The target is a YdeI/OmpD-associated family protein from Chitinophagaceae: MEKPIFNKKVKLEKFDGKGGWTFARLKGIKVPRSKGFGWMKVKGSIDGYVFPTYSLMPMKDGEMFFAVKKEIRKQIKREAGDTVHITLYINTDPVEVPVEFLECLRDEPIAHKNFFAFSDAVQKQYIDWISDAKKEETRISRMASAVEKIAQNKLLT

The starting binder is a 64-residue minibinder: GPRYEKLKEKFYNLQELIMKTDDKKKAVKSLARLVREMAESGLFSQDQISDANEAVDAFEDLID

Structure prediction before any mutation:
Amino acid sequence: MEKPIFNKKVKLEKFDGKGGWTFARLKGIKVPRSKGFGWMKVKGSIDGYVFPTYSLMPMKDGEMFFAVKKEIRKQIKREAGDTVHITLYINTDPVEVPVEFLECLRDEPIAHKNFFAFSDAVQKQYIDWISDAKKEETRISRMASAVEKIAQNKLLT
Amino acid sequence: GPRYEKLKEKFYNLQELIMKTDDKKKAVKSLARLVREMAESGLFSQDQISDANEAVDAFEDLID
Repeated sequence: MEKPIFNKKVKLEKFDGKGGWTFARLKGIKVPRSKGFGWMKVKGSIDGYVFPTYSLMPMKDGEMFFAVKKEIRKQIKREAGDTVHITLYINTDPVEVPVEFLECLRDEPIAHKNFFAFSDAVQKQYIDWISDAKKEETRISRMASAVEKIAQNKLLT
Repeated sequence: GPRYEKLKEKFYNLQELIMKTDDKKKAVKSLARLVREMAESGLFSQDQISDANEAVDAFEDLID
């Protein structure tokens, strides 16, 4: 059974300013060390509203914030000043690698090893780049180029 | 270097502005422009640029 990285009651706050968002401060949240700016995807619930994916916002001091969308606030009937129960898990759903691309990677063992050693974000960047091709010939060319770059342990530029 | 730190500081400041301003669309467009500049600079890792692009996407999703 997955262990939550956060499971607490939190009082909702609002950022100062005319357009201030409603948010929860996630004090004590257990986060993995970030290789980037600290943005992370989670899954979980807020007052029984279940979300399969949600982005947590890192602040400059490292504190993590949950900005509560208007549609969620309407459904749970909560606003700033109210206390909510938030349960979060790291979103570890695997990056889906298209079968054709996986076959290309298997044909080049060094690329296969390097690709799966990259972070999920880097893997997704390569996959999205390949999938964004409008023509099949371009998509095939991008797969070949990706395998070559990955074999050299290079990132998509 | 000083350019790296300046761009990184701008990223955090613009992120914070988005949370407070009532003109969020304009601020998010400014963030997207900044992230493009960061990527073109070559000063940031691919993980940093990926996170920065995720931030833009997340903010676009959160705009009411």

The site centres on the target's Trp21, Phe37 and Trp39, aromatic loop residues lying beside a strand that carries Met57, with lysines around the edge. The binder meets it mainly with its first and third helices. The structures and all effects on binding described here come from prediction, not from experiment.

Applied to the starting sequence, Asp47 to Tyr with Ala58 to Pro is predicted to strongly disfavor binding. Tyr47 trades the aspartate's contact with the target's Lys35 and hydrogen bond to Ser119 for contact with Glu96. Pro58 still touches the target's Trp39, but proline lacks the amide hydrogen a helix needs. A distorted third helix could explain why the binder's Asp51 loses its bond to the target's Gly38 backbone.

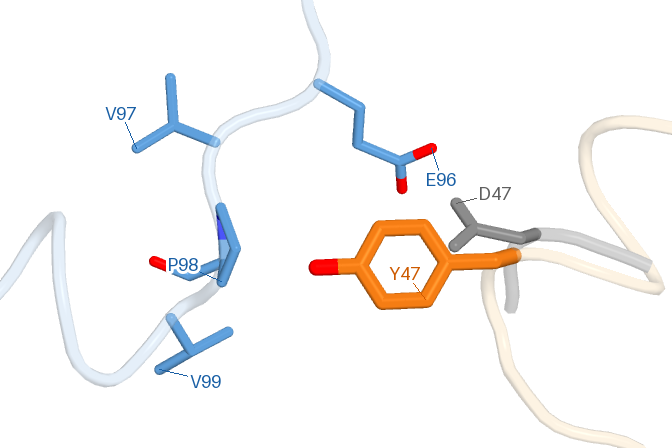
Asp47 to Tyr near the target's Glu96 to Val99, with the old side chain superposed in gray, the new one orange and target residues blue. Only one of the repeated predictions is pictured each time, with dashes for its possible hydrogen bonds; the description keeps to bonds found in a majority of the models.

With Met19 to Val and Gln46 to Met, the predicted interface is about as good as the parent's. Valine lets go of the target's Met59 but keeps Phe15, Trp21, Met57 and the backbone hydrogen bond to Trp21, so a smaller hydrophobe seems adequate. Met46 moves from the target's Leu155 and Leu156 to Lys113 and Ala117. The parent sequence stays.

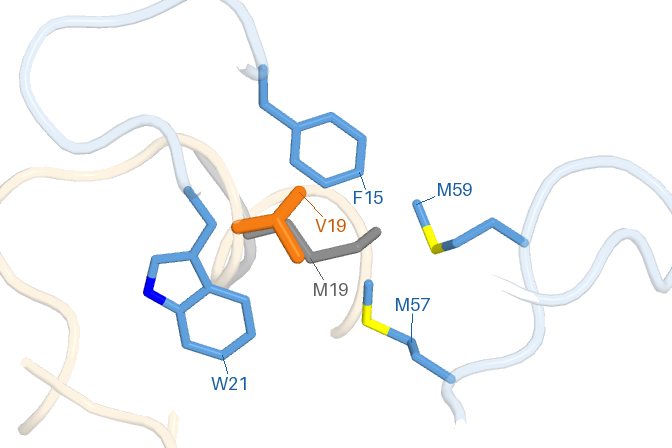
Met19 to Val among the target's Phe15, Trp21, Met57 and Met59.

Phe11 to Lys with Thr21 to Val brings a large predicted loss in engagement. Phe11 lay against the target's Phe37, while Thr21 only grazed Gly19. The variant cannot be placed reliably, so its contacts are unknown, but putting a charge into an aromatic cluster is the likelier cause.

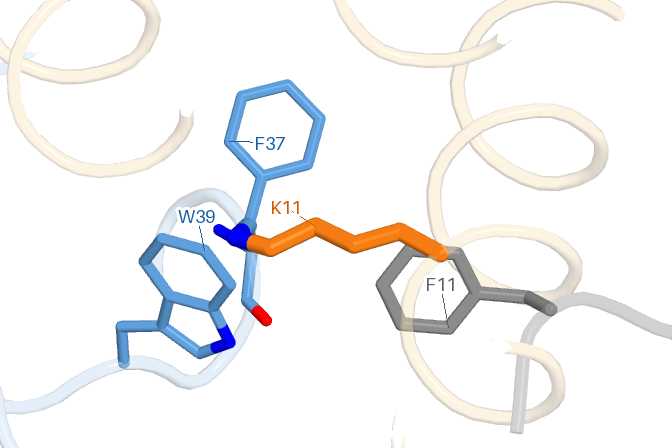
Phe11 to Lys with the target's Phe37 and Trp39.

Carrying Asp22 to Glu and Ser50 to Asp, the binder is expected to bind about as strongly as the parent. Either acid at 22 lies against the target's Lys18. Ser50 brushed the target's Ala121 and Gln125, and Asp50 finds no lasting partner here. Neither is kept.

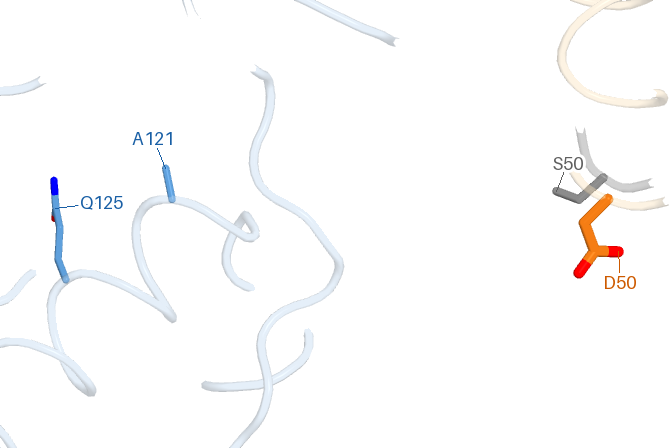
Ser50 to Asp near the target's Ala121 and Gln125.

In the variant with Asp22 to Asn and Gln48 to Met, the modelled association is also about as strong as before, and the parent stays. Asn22 still touches the target's Lys18, suggesting that this contact needs no charge. Met48 keeps the target's Phe37 but leaves Gly36.

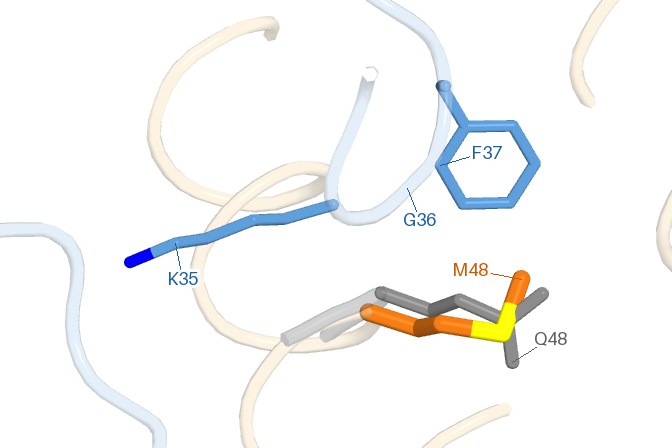
Gln48 to Met beside the target's Lys35, Gly36 and Phe37.

Together, Tyr12 to Phe, Asp22 to Glu and Asp57 to Asn are predicted to favor binding. Phe12 meets the target's Phe37 and Lys60 as tyrosine did, Glu22 stays by Lys18, and position 57 has no stable contact before or after. The binder's Glu54 gains a hydrogen bond to the target's Ser55. Shedding a hydroxyl beside an aromatic patch may help, but no single mutation can take the credit. This becomes the parent sequence.

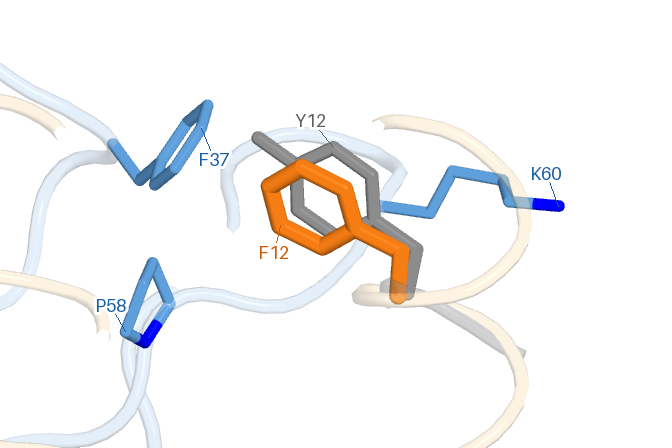
Tyr12 to Phe with the target's Phe37, Pro58 and Lys60.

Ser45 to Trp with Asp61 to Lys likely gives a poorer interface than this parent's. Trp45 finds no partner where serine skimmed the target's Lys35. Reversing the charge at 61 removes the salt bridge to the target's Lys69, the more obvious cost.

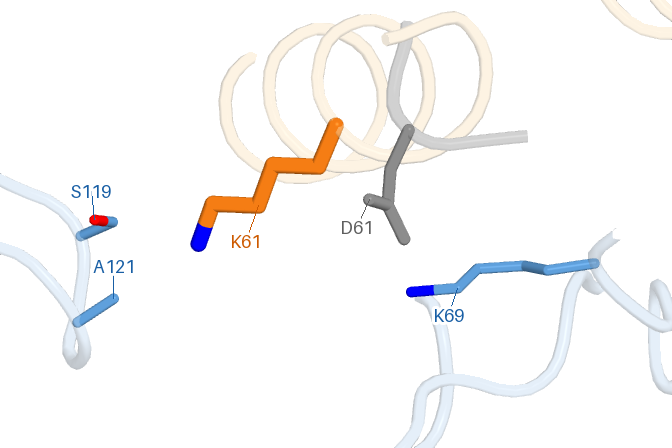
Asp61 to Lys with the target's Lys69, Ser119 and Ala121.

For Gln15 to Val with Asp61 to Tyr, the computed result is a loss in engagement. Gln15 lay against the target's Trp39 and Met57 and hydrogen-bonded to Trp39 and the Pro58 backbone; short, nonpolar valine does none of this. Tyr61 touches the target's Lys69 and bonds to it through its backbone, but cannot form the salt bridge.

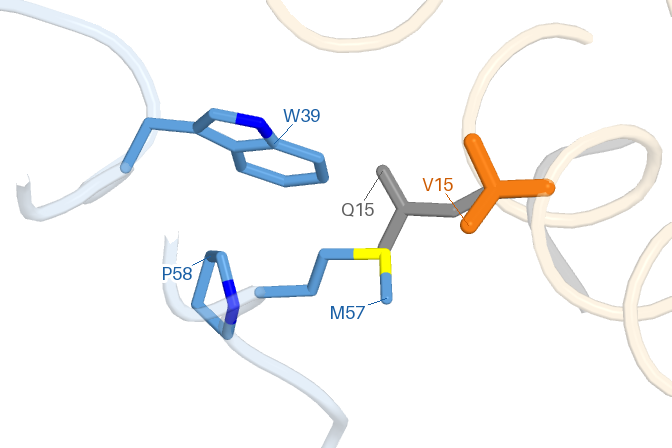
Gln15 to Val beside the target's Trp39, Met57 and Pro58.

With Met19 to Leu, Asp51 to Glu and Leu62 to Glu, the binder is predicted to bind more weakly. Leu19 reproduces methionine's contacts. Glu51 keeps the hydrogen bonds to the target's backbone from Phe37 to Trp39, though it no longer nestles against Phe37. Glu62 loses the target's Ala67 and puts a carboxylate against Trp21, plausibly a poor exchange even with Lys69 nearby.

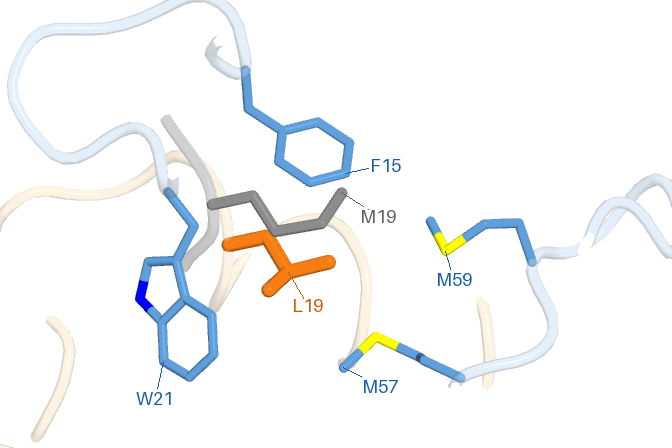
Met19 to Leu among the target's Phe15, Trp21, Met57 and Met59.

In the variant with Glu9 to Met and Glu22 to Asp, the modelled association is weaker. Met9 just reaches the target's Lys60, where glutamate had no regular contact, and Asp22 stays by Lys18. Elsewhere the binder's Asn13 loses a hydrogen bond to the target's Lys60, and its Ile18 leaves Trp21. The mutated residues' own contacts do not explain the drop.

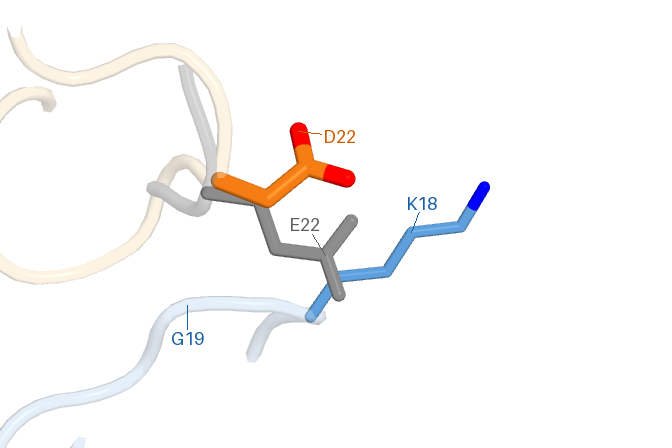
Glu22 to Asp beside the target's Lys18 and Gly19.

Applied to the parent, Ser50 to Asp with Asn53 to Gln is predicted to favor binding. Asp50 now hydrogen-bonds to the target's Ser119, and Gln53, a methylene longer than the unengaged asparagine, reaches Ala121 and Gln125. The interface thus spreads onto a target helix. Asp50 appeared earlier in a neutral variant, so its value may depend on its neighbours. Both mutations enter the parent sequence.

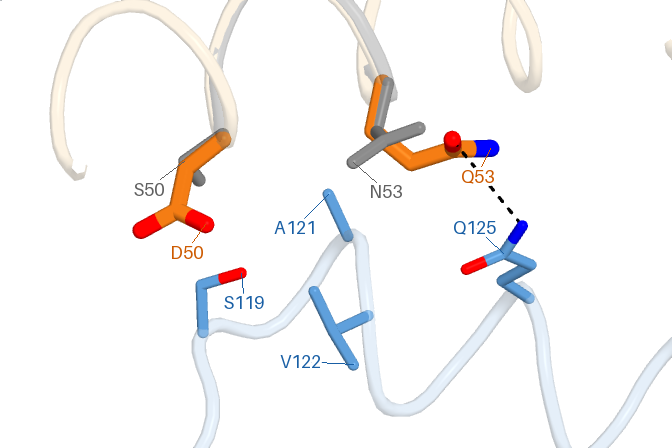
Ser50 to Asp and Asn53 to Gln with the target's Ser119, Ala121, Val122 and Gln125.

Phe12 to Tyr with Leu62 to Glu likely makes the interface far worse. Tyr12 keeps the same partners, while Glu62 leaves the target's Ala67 and Lys69 and sits against Trp21 and Tyr54. Both Glu62 variants fare worse, which points to a penalty for charge here, though the restored hydroxyl may contribute.

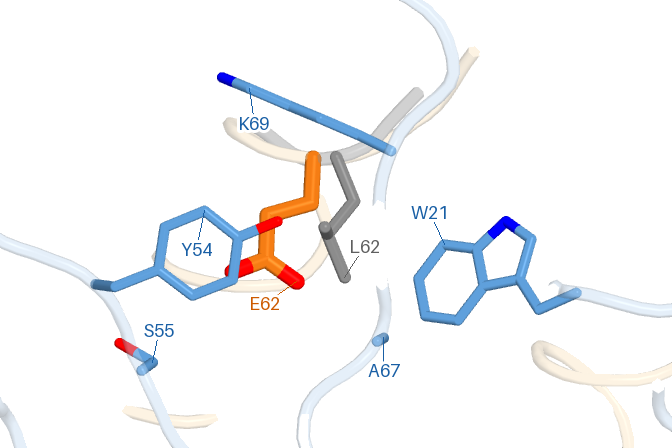
Leu62 to Glu with the target's Trp21, Tyr54, Ser55, Ala67 and Lys69.

Met19 to Gly with Phe44 to Val produces a predicted loss in engagement. Glycine retains the backbone bond to the target's Trp21, but has no side chain to fill the space among Phe15, Trp21, Met57 and Ala67. Val44 falls short of the target's Phe37, which Phe44 touched. Both remove nonpolar contact, probably the cause.

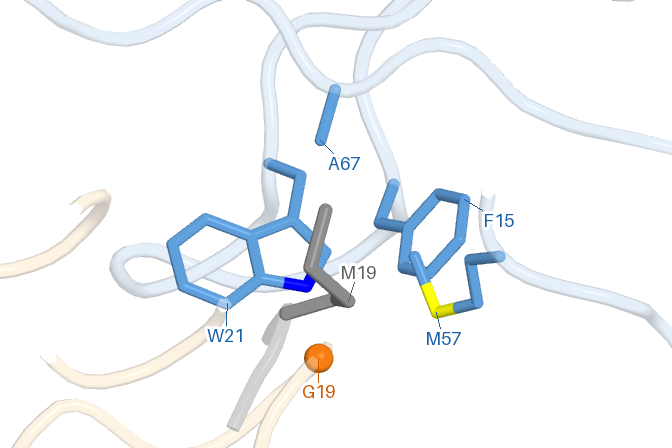
Met19 to Gly among the target's Phe15, Trp21, Met57 and Ala67.

Given Glu22 to Trp and Ala55 to Leu, the binder is expected to bind more weakly. Trp22 still meets only the target's Lys18. Leu55 adds the target's Phe37 and Met57 to alanine's contact with Trp39, but the binder's Gln15 loses its hold on Trp39, hydrogen bond included. The extra bulk seems to displace a useful interaction.

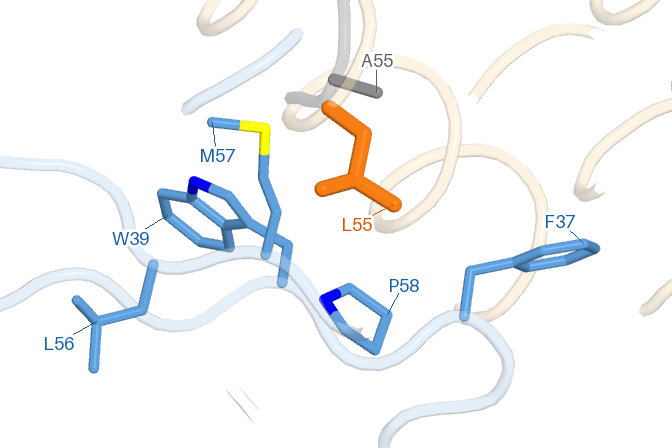
Ala55 to Leu beside the target's Phe37, Trp39, Leu56, Met57 and Pro58.

In the variant with Lys24 to His, Asp50 to Thr and Asn57 to Val, the computed association is weaker. His24 keeps the bond to the target's Gly19 backbone but leaves Trp21, and Thr50 touches Ser119 without bonding to it. In this parent Asn57 hydrogen-bonds to the target's Ala121 backbone; valine only rests against Ala121, Val122 and Gln125. That helix appears to prefer polar partners.

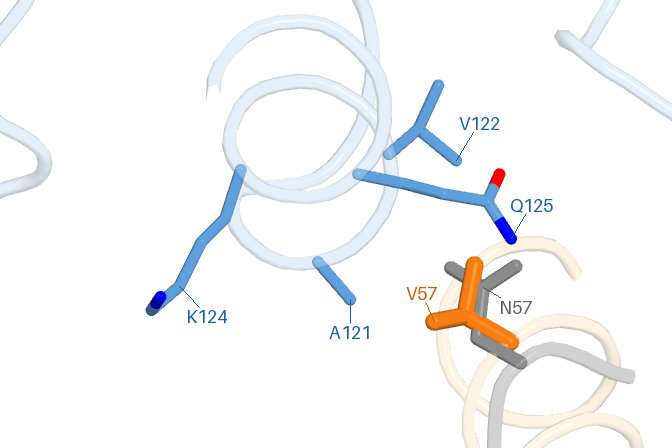
Asn57 to Val with the target's Ala121, Val122, Lys124 and Gln125.

Asp47 to Ile, Glu54 to Asp and Leu62 to Val together are predicted to strongly disfavor binding. Ile47 stays by the target's Lys35 without a complementary charge. Asp54 gives up the target's Trp39, Lys41 and the Ser55 hydrogen bond, touching Ala121 instead, and Val62 loses Ala67. Both shortened side chains seem to lack the necessary reach.

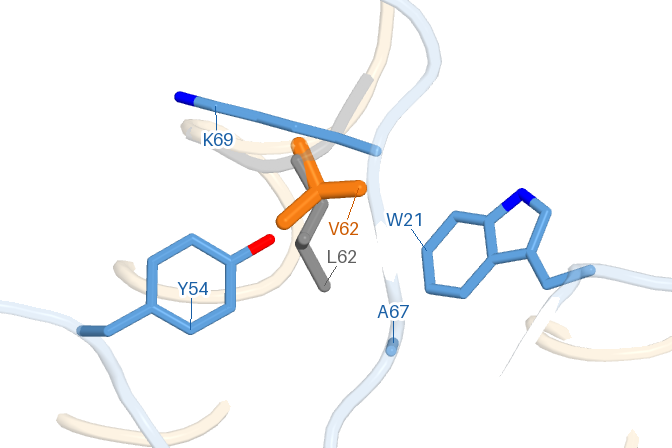
Leu62 to Val with the target's Trp21, Tyr54, Ala67 and Lys69.

Leu43 to Val with Gln46 to Lys likely gives a better interface than the parent's. Neither position holds a persistent target contact before or after, and the binder's Met19 even leaves the target's Ala67, so the contacts do not explain the gain. Both mutations are kept.

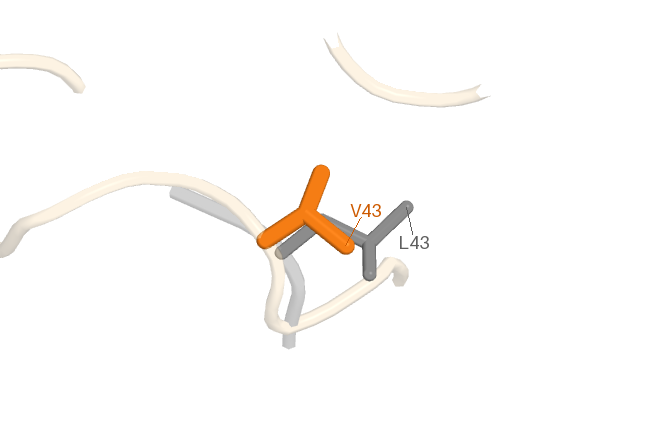
Leu43 to Val, with no target residue close enough to be drawn.

This variant is the best overall, with a confidently modelled interface and predicted binding far better than at the start: GPRYEKLKEKFFNLQELIMKTEDKKKAVKSLARLVREMAESGVFSKDQIDDAQEAVNAFEDLID

It carries Tyr12 to Phe, Asp22 to Glu, Leu43 to Val, Gln46 to Lys, Ser50 to Asp, Asn53 to Gln and Asp57 to Asn.

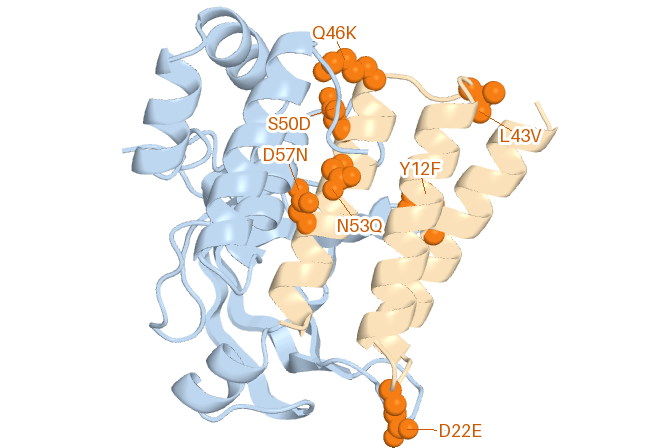
The final complex, with the target pale blue, the binder pale orange and side chains that differ from the start as orange spheres.

The predictions favor a binder that wraps the target's exposed aromatics in nonpolar side chains: phenylalanines at 11, 12 and 44 around Phe37, a hydrophobe at 19 and leucine at 62 against Trp21, and a small residue at 55 over Trp39. Polar groups of the right length complete the fit. The binder's Gln15 bonds to the target's Trp39 and Pro58, Asp51 to the backbone from Phe37 to Trp39, and Glu54 to Ser55, while Asp50, Gln53 and Asn57 bond to Ser119, Gln125 and Ala121 respectively. Acids at 47 and 61 suit the target's lysines, with Asp61 finally pairing with Lys124, although it and Glu60 lie close to the target's like-charged Asp128.

Since the mutations all came in groups, these preferences are inferences. The predictions argue against charge at 11 or 62, glycine at 19, bulk at 55, proline within the third helix, and shortening or removing the side chains that make those hydrogen bonds.